Interviewer: What is the target, and where is its site?

Designer: It is a NifU C-terminal domain-containing protein of the NIF iron-sulfur cluster assembly system, from the Bacteroidota/Chlorobiota group. The site spans a glutamate-rich helical face and neighbouring strands.

Interviewer: The target sequence is: MHNREELLARIESSLEAIRPHLEADGGNVEVVDFTDEHIVKIRLLGACSDCSMSLMTIRAGIEEAIKRVVPEVAGVEPVTDIF

The starting antibody Fv is: VH: QVQLVQSGAEVKKPGSSVKVSCKASGGSFEHFAFSWVRQAPGQGLEYLGWILPHLDLTKYNEKFKGRVTITADKSTSTAYMELSSLRSEDTAVYYCARGIFYGRSRIVSLDYWGQGTMVTVSS VL: DVVMTQSPLSLPVTLGQPASISCRSSQSLVDSNGNNLLYWFQQRPGQSPRRLIYKAFIRASGVPDRFSGSGSGTDFTLKISRVEAEDVGVYYCMQSIESIPTFGQGTKLEIK

Co-folded model of the target and the binder:
Amino acid sequence: MHNREELLARIESSLEAIRPHLEADGGNVEVVDFTDEHIVKIRLLGACSDCSMSLMTIRAGIEEAIKRVVPEVAGVEPVTDIF
Amino acid sequence: QVQLVQSGAEVKKPGSSVKVSCKASGGSFEHFAFSWVRQAPGQGLEYLGWILPHLDLTKYNEKFKGRVTITADKSTSTAYMELSSLRSEDTAVYYCARGIFYGRSRIVSLDYWGQGTMVTVSS
Amino acid sequence: DVVMTQSPLSLPVTLGQPASISCRSSQSLVDSNGNNLLYWFQQRPGQSPRRLIYKAFIRASGVPDRFSGSGSGTDFTLKISRVEAEDVGVYYCMQSIESIPTFGQGTKLEIK
């Protein structure tokens, strides 16, 4: 419980650093879940109509940003629960 | 174990400023929203604002905008709150508390609290 | 600003009896993940506040199971199933749906 909350806080802090870049492209990100395998589940918001990057490229950039702050994260995976 | 230790009590005159410190130990400092909450004698809790030291990101209660400044020193794991243009109604206990950052400029909960710093404003 | 309204403001209770404290917000406290961003704090006489319940329902570590939270959206309740002498103090709800949290007025629980 305590460790999960602290890891999530660090994950959220790392995402806040890149959020202006996502917002500049008309998008955003939110954390949906953090699994026992240390996978961060994310939801990409405001799907970019002018997006020049694939979903895999955006995910990889987010994963790099998170892992720089939180090396305990094993990976980042998108969810598509809206559809 | 996370501990928040605040600076000692202060007696101030109207129109002056006070700066209260909050030293954190036993946990990560820069990725949490260090918050300031006050309590006037016999009154409830009132939120002043918070800082996320990682990004130097601050948020202030509009009631205190222009009078409150919240800062952090990552090298000493210390957060500060300065309140200027003091009035008698600013007499209160000032608490620091560690906010769990939830992203998008929000926090969830205040998991650890300092001991409080009494600030008395009198002529 | 989100306004948090607690009732009652004063709650005298007989030892061993249940207690219930209401907290109402002026706006929904539900975020995009379905979490209710509502928290309960306990302040015993002469002490700093401590976290009691977070996200409306979850007891913080070390909080006895006689404390429980319920509700959703704009209406929330803190219940104490059997009040003990150590439960004397002031209880606050807090919202964090906005950048600056706001507290309810507090409910003073006393043994009568």
């Amino acid at each position: 419980m305590h460790n999960r909350e602290e890891l999530l806080a660090r994950i959220e802090s790392s995402l806040e650093a890149i959020r202006p870049h996502l917002e500049a492209d008309g998008g955003n990100v939110e954390v949906v879940d953090f699994t026992d395998e240390h996978i961060v589940k994310i939801r990409l918001l405001g799907a970019c109509s002018d997006c020049s990057m694939s979903l895999m490229t955006i995910r990889a950039g987010i994963e790099e940003a998170i892992k720089r702050v939180v090396p305990e994260v094993a990976g980042v995976e998108p969810v598509t629960d809206i559809f | 174990q996370v501990q928040l230790v605040q600076s000692g009590a202060e007696v101030k005159k109207p129109g002056s400023s006070v700066k209260v410190s909050c030293k954190a130990s036993g946990g990560s400092f820069e990725h949490f929203a260090f918050s300031w909450v006050r309590q006037a004698p016999g009154q409830g809790l009132e939120y002043l604002g918070w800082i996320l030291p990682h990004l130097d990101l601050t948020k202030y209660n509009e009631k205190f905008k222009g009078r409150v400044t919240i800062t952090a020193d990552k090298s000493t794991s210390t957060a500060y709150m300065e309140l200027s243009s003091l009035r008698s109604e600013d007499t209160a206990v000032y608490y620091c508390a560690r906010g769990i950052f939830y992203g998008r400029s929000r926090i969830v909960s205040l998991d650890y609290w300092g001991q409080g710093t009494m600030v008395t404003v009198s002529s | 600003d989100v306004v948090m309204t607690q009732s009652p403001l004063s709650l005298p209770v007989t030892l061993g009896q249940p207690a219930s404290i209401s907290c109402r917000s002026s706006q929904s406290l539900v975020d995009s993940n379905g979490n209710n961003l509502l928290y309960w704090f306990q302040q015993r006489p002469g002490q700093s506040p401590r976290r009691l319940i977070y996200k409306a329902f979850i007891r913080a570590s070390g909080v006895p199971d006689r404390f429980s939270g319920s509700g959703s959206g704009t209406d929330f309740t803190l219940k104490i199933s059997r009040v003990e002498a150590e439960d004397v103090g002031v209880y606050y709800c807090m919202q964090s749906i906005e950048s600056i949290p706001t507290f309810g007025q507090g409910t003073k629980l006393e043994i009568k």

How should I read the results?

Designer: Every structure and binding outcome here is predicted, not measured. Numbering runs sequentially along each chain, without an antibody scheme. Each trial mutates the best design so far, the template, and is compared with it.

Interviewer: What does heavy-chain Ile100Thr/Tyr102His/Gly103Tyr do?

Designer: Ile100 rests against target Glu5, while Tyr102 and Gly103 graze target Glu12. The modelled interface deteriorates. Tyr103 reaches target Asn28 and Leu45, but heavy-chain Arg104 loses its backbone hydrogen bond to target Glu16, perhaps because the loop rearranges.

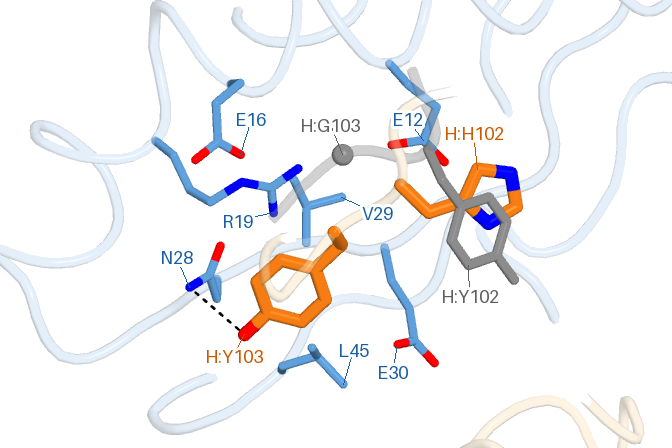
Heavy-chain Gly103Tyr/Tyr102His near target Glu12, Arg19 and Asn28, with old side chains gray, new ones orange and target residues blue. Dashes in these pictures mark polar contacts in a single prediction; some don't hold up in repeat predictions, and the text doesn't count them.

Interviewer: And heavy-chain His54Tyr/Tyr102Ile?

Designer: His54 contacts target Ser13, and Tyr102 skims target Glu12. The variant is predicted to bind more weakly. Both contacts persist, but heavy-chain Arg98 loses its salt bridge to target Glu6, a possible cause.

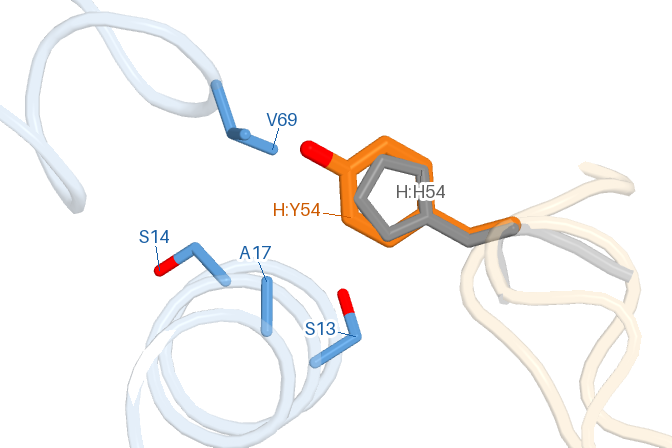
Heavy-chain His54Tyr beside target Ser13 and Ala17.

Interviewer: What about heavy-chain Phe101Leu/Tyr102Ile/Ile107Thr?

Designer: Phe101 covers target Glu12, Ser13 and Glu16, Tyr102 grazes Glu12, and Ile107 has no stable contact. The modelled interface improves, making this the template. Leu101 keeps target Glu16, Ile102 settles against Glu12, and heavy-chain Ser28 and Leu52 gain contacts. Smaller side chains may seat the loop better, though no mutation can be credited alone.

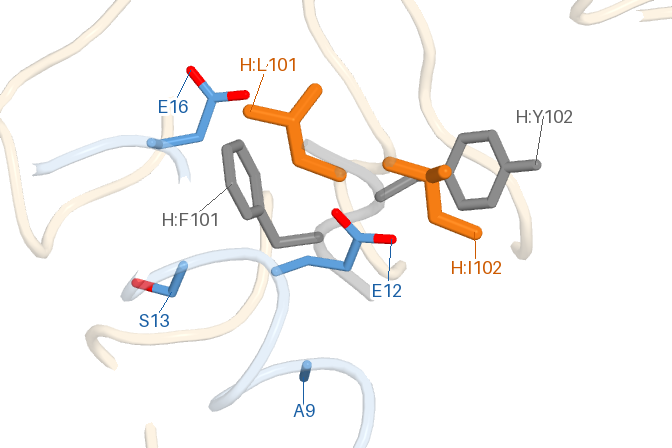
Heavy-chain Phe101Leu/Tyr102Ile beside target Glu12 and Glu16.

Interviewer: How does heavy-chain His54Phe fare with light-chain Ser32Asp/Tyr54Arg?

Designer: His54 now only brushes target Ser13. Light-chain Ser32 hydrogen-bonds to target Glu30, while light-chain Tyr54 lacks a steady partner. The modelled interface deteriorates sharply. The antibody docks differently, with Phe54 against target Leu22 and Ile58. Repulsion between Asp32 and target Glu30 may contribute.

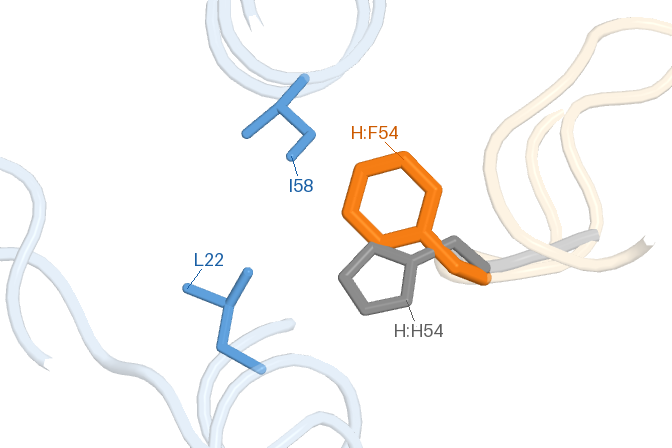
Heavy-chain His54Phe near target Leu22 and Ile58, with the template overlaid on the variant's pose.

Interviewer: And heavy-chain His54Tyr alone?

Designer: From that same glancing contact with target Ser13, the modelled interface improves, and the mutation is kept. Tyr54 lies against Ser13, plausibly through its longer reach, and heavy-chain Tyr112 gains a hydrogen bond to target Glu5. Context matters: this design differs from the second trial's only by heavy-chain Phe101Leu/Ile107Thr.

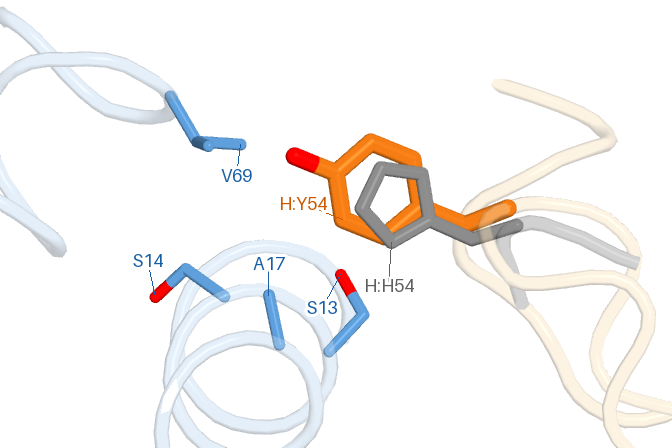
Heavy-chain His54Tyr with target Ser13, Ser14 and Val69.

Interviewer: What happens with heavy-chain His31Leu/Ile100Leu?

Designer: His31 lies against target Arg10 and Ser13, hydrogen-bonding to the serine; Ile100 spans target Glu5, Ala9 and Glu12. Predicted binding is much weaker. Leu31 bonds to Ser13 only through its backbone, and Leu100 retains just Ala9. Lost side-chain bonding and poorer fit could both matter.

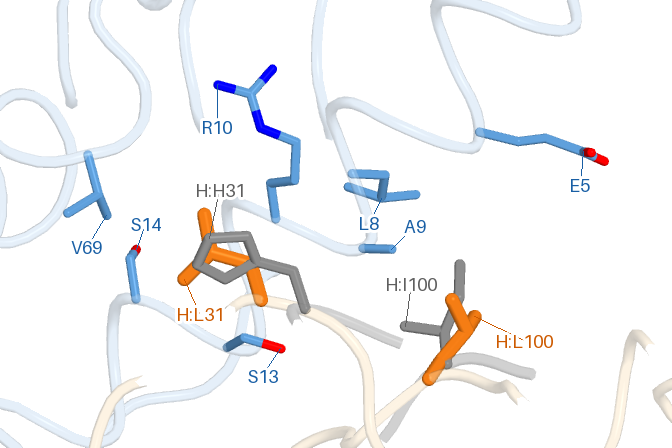
Heavy-chain His31Leu/Ile100Leu near target Ala9, Arg10 and Ser13.

Interviewer: And heavy-chain His31Tyr/Leu55His/Asp111Asn?

Designer: His31 bonds to target Ser13, Leu55 touches target Glu16 and Ala17, and Asp111 sits near the like-charged target Glu5. The modelled interface deteriorates greatly. His55 and Asn111 gain hydrogen bonds, so the contacts explain little, although Tyr31 bonds to Ser13 only by its backbone.

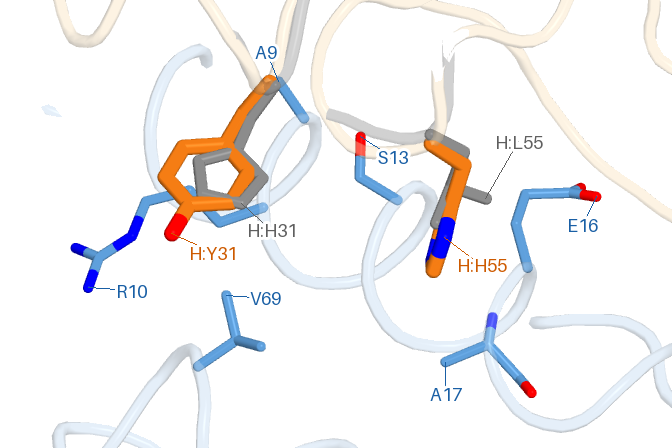
Heavy-chain His31Tyr/Leu55His near target Ser13, Glu16 and Ala17.

Interviewer: What of heavy-chain His31Ile/Phe32Arg?

Designer: His31 meets target Arg10 and Ser13, and Phe32 covers target Glu6 and Ala9. The variant is predicted to bind far more weakly. No reliable pose emerges, leaving no contacts to interpret.

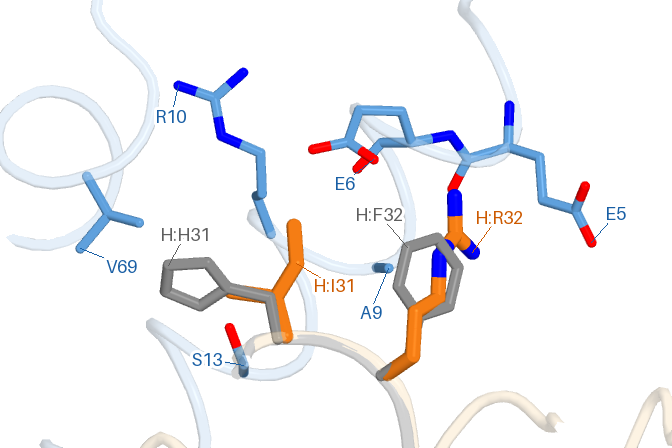
Heavy-chain His31Ile/Phe32Arg overlaid on the template's pose, near target Glu6 and Arg10.

Interviewer: How about heavy-chain His31Met/Ile102His?

Designer: His31 holds target Ser13, and Ile102 rests on target Glu12. The modelled interface deteriorates. Met31 additionally reaches target Ser14 and Val69, but bonds to Ser13 through its backbone, while His102 hardly meets Glu12. Broader packing apparently cannot offset the losses.

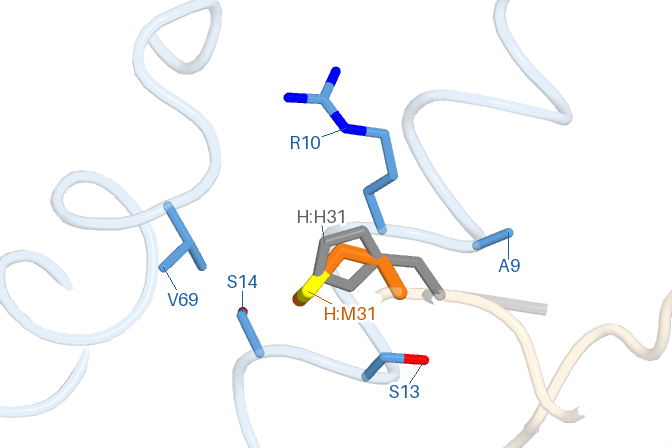
Heavy-chain His31Met beside target Ser13, Ser14 and Val69.

Interviewer: And heavy-chain His31Gln by itself?

Designer: This replaces the ring lying on target Arg10 and Ser13. Predicted binding weakens greatly. The pose shifts, and Gln31 bonds to target Ser54 instead. Since glutamine is also polar, histidine's shape probably matters alongside its hydrogen bonding.

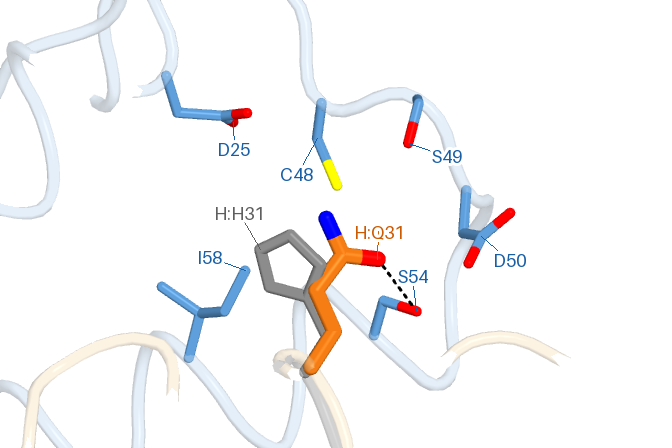
Heavy-chain His31Gln near target Ser54, with the template overlaid on the variant's pose.

Interviewer: What does heavy-chain Phe32Met/Tyr54Leu/Leu55Gln do?

Designer: The originals line the target helix from Glu6 to Ala17. The modelled interface deteriorates markedly. Met32 and Leu54 keep the same partners, but Gln55 only skims target Glu16 and Ala17. Losing two rings and a nonpolar contact may loosen the fit.

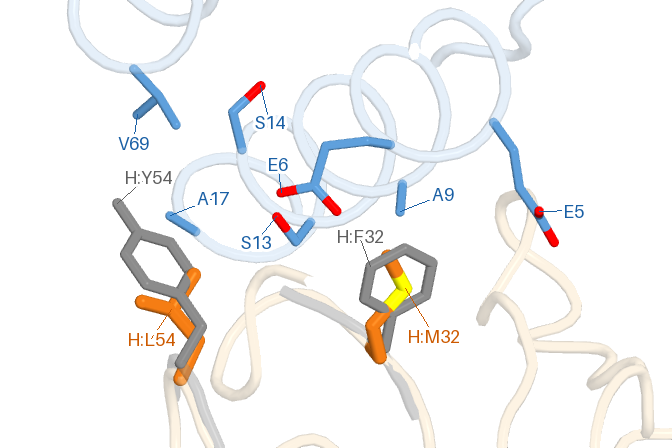
Heavy-chain Phe32Met/Tyr54Leu near target Glu6, Ala9 and Ser13.

Interviewer: And heavy-chain Gly27Ala/His31Gln?

Designer: Gly27 grazes target Glu6, and His31 bonds to target Ser13. Predicted binding is far weaker, with no dependable pose. His31Gln was damaging alone, so alanine's role is unclear.

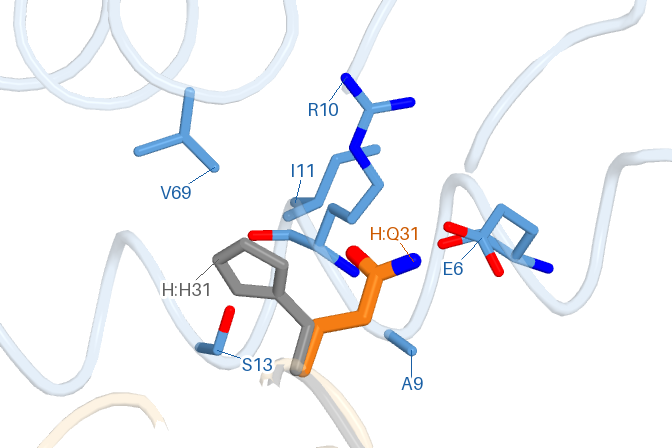
Heavy-chain His31Gln overlaid on the template's pose, near target Arg10 and Ser13.

Interviewer: What about heavy-chain Phe32Tyr?

Designer: Phe32 sits against target Glu6 and Ala9. The modelled interface deteriorates severely. The antibody adopts another pose, where Tyr32 has no lasting contact. Tyrosine adds only a hydroxyl, suggesting that the original site lacks room or a partner for it.

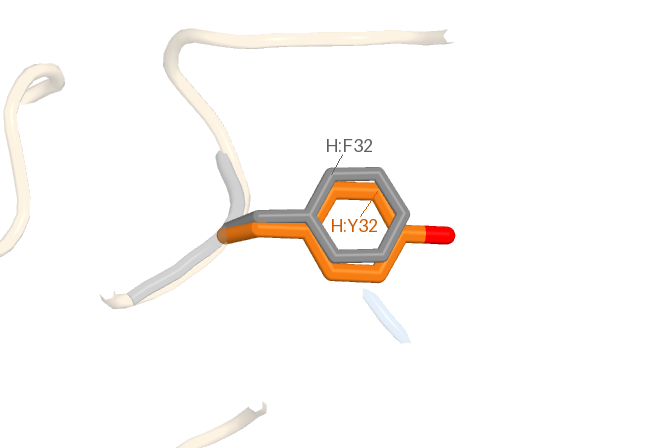
Heavy-chain Phe32Tyr, with the template overlaid on the variant's pose.

Interviewer: And heavy-chain Ser105Arg with light-chain Pro101Ala?

Designer: Neither original residue steadily touches the target. The variant is predicted to bind more tightly and becomes the template. The replacements make no steady contact either, but heavy-chain Arg106 gains a salt bridge to target Glu23, and heavy-chain Tyr112 leans on target Glu5. The effect seems indirect, perhaps through loop shape or added positive charge, and neither mutation is isolated.

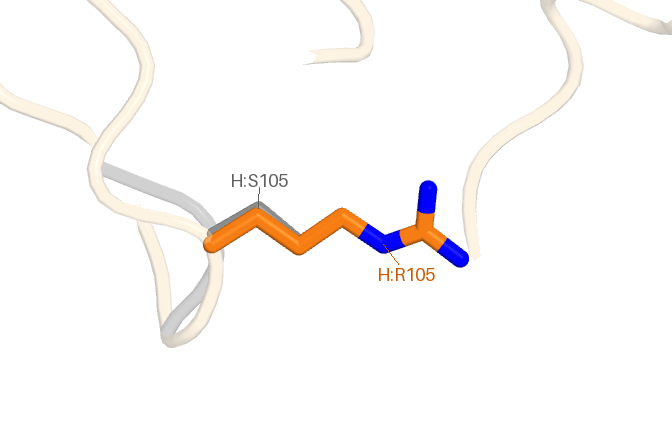
Heavy-chain Ser105Arg, with no target residue close enough to draw.

Interviewer: How does heavy-chain His31Ser fare with light-chain Asn33Asp?

Designer: His31 contacts target Arg10 and Ser13. Asn33 touches target Val32 and hydrogen-bonds to target Arg43 and the Val31 backbone. The modelled interface deteriorates. Ser31 keeps only Arg10, and Asp33 has only a salt bridge to Arg43, which probably cannot repay the lost contacts.

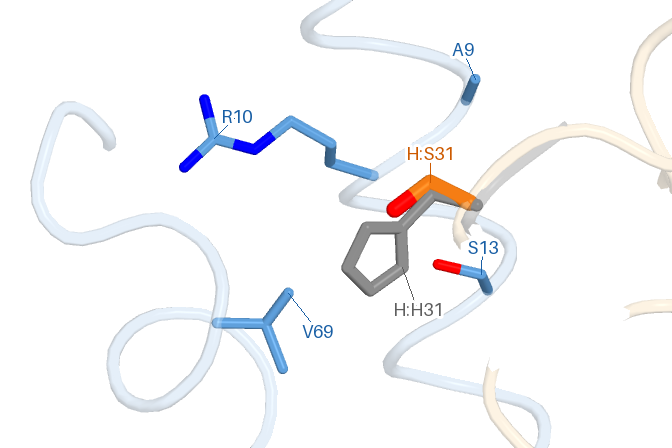
Heavy-chain His31Ser beside target Arg10 and Ser13.

Interviewer: What of heavy-chain Phe32Gln/Tyr54Asn with light-chain Asn33His?

Designer: Phe32 covers target Glu5, Glu6 and Ala9, Tyr54 meets target Ser13, and Asn33 holds the target strands. Predicted binding is much weaker. The replacements hydrogen-bond to target Glu6, Ser13 and Arg43 respectively, but the packing disappears, apparently a poor exchange.

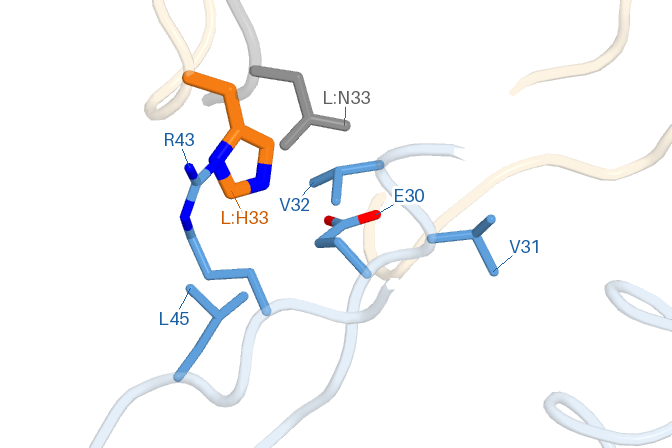
Light-chain Asn33His near target Val31, Val32 and Arg43.

Interviewer: And heavy-chain His31Gln/Tyr54Phe/Arg106Gly?

Designer: His31 and Tyr54 contact target Ser13, while Arg106 pairs with target Glu16 and Glu23. The modelled interface deteriorates sharply, without a trustworthy pose. His31Gln could suffice to explain this, though removing arginine's charge may contribute.

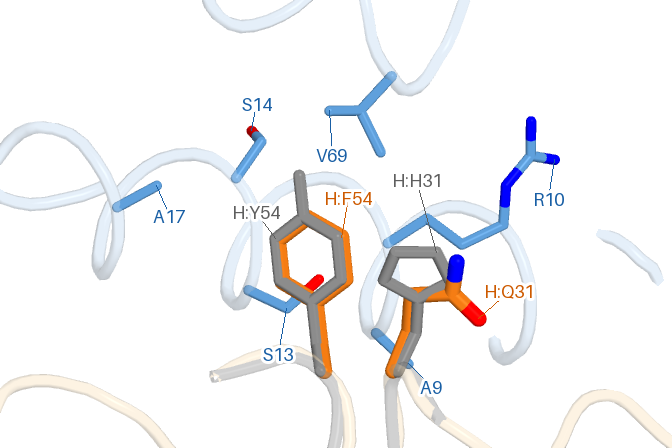
Heavy-chain His31Gln/Tyr54Phe overlaid on the template's pose, near target Arg10 and Ser13.

Interviewer: Which design is best overall?

Designer: The one carrying heavy-chain His54Tyr/Phe101Leu/Tyr102Ile/Ser105Arg/Ile107Thr and light-chain Pro101Ala. It has a confidently modelled interface and is predicted to bind far more tightly than the start.

Its sequence is: VH: QVQLVQSGAEVKKPGSSVKVSCKASGGSFEHFAFSWVRQAPGQGLEYLGWILPYLDLTKYNEKFKGRVTITADKSTSTAYMELSSLRSEDTAVYYCARGILIGRRRTVSLDYWGQGTMVTVSS VL: DVVMTQSPLSLPVTLGQPASISCRSSQSLVDSNGNNLLYWFQQRPGQSPRRLIYKAFIRASGVPDRFSGSGSGTDFTLKISRVEAEDVGVYYCMQSIESIATFGQGTKLEIK

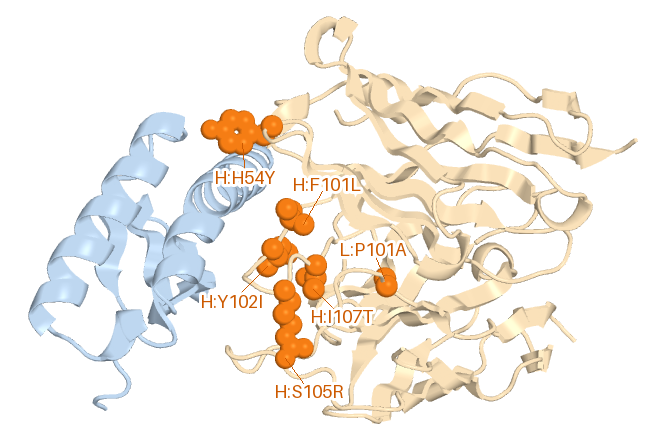
The whole complex, with the target pale blue, the antibody pale orange and mutated side chains as orange spheres.

Interviewer: What does this target want from a binder?

Designer: The predictions favor close packing along its helix. On the heavy chain, that means His31 for shape and hydrogen bonding, Phe32 as a nonpolar ring, Tyr54 in this background, and aliphatic side chains at 52, 55 and 100 to 102. Heavy-chain Arg98, Arg104 and Arg106 supply positive charge for target glutamates, while light-chain Asn33 offers a neutral amide to the target strands.

They argue against replacing heavy-chain His31 or Phe32, where even single mutations cost heavily. Less certainly, because those mutations come in combination, they disfavor acids at light-chain 32 and 33 and trading close packing for extra hydrogen bonds.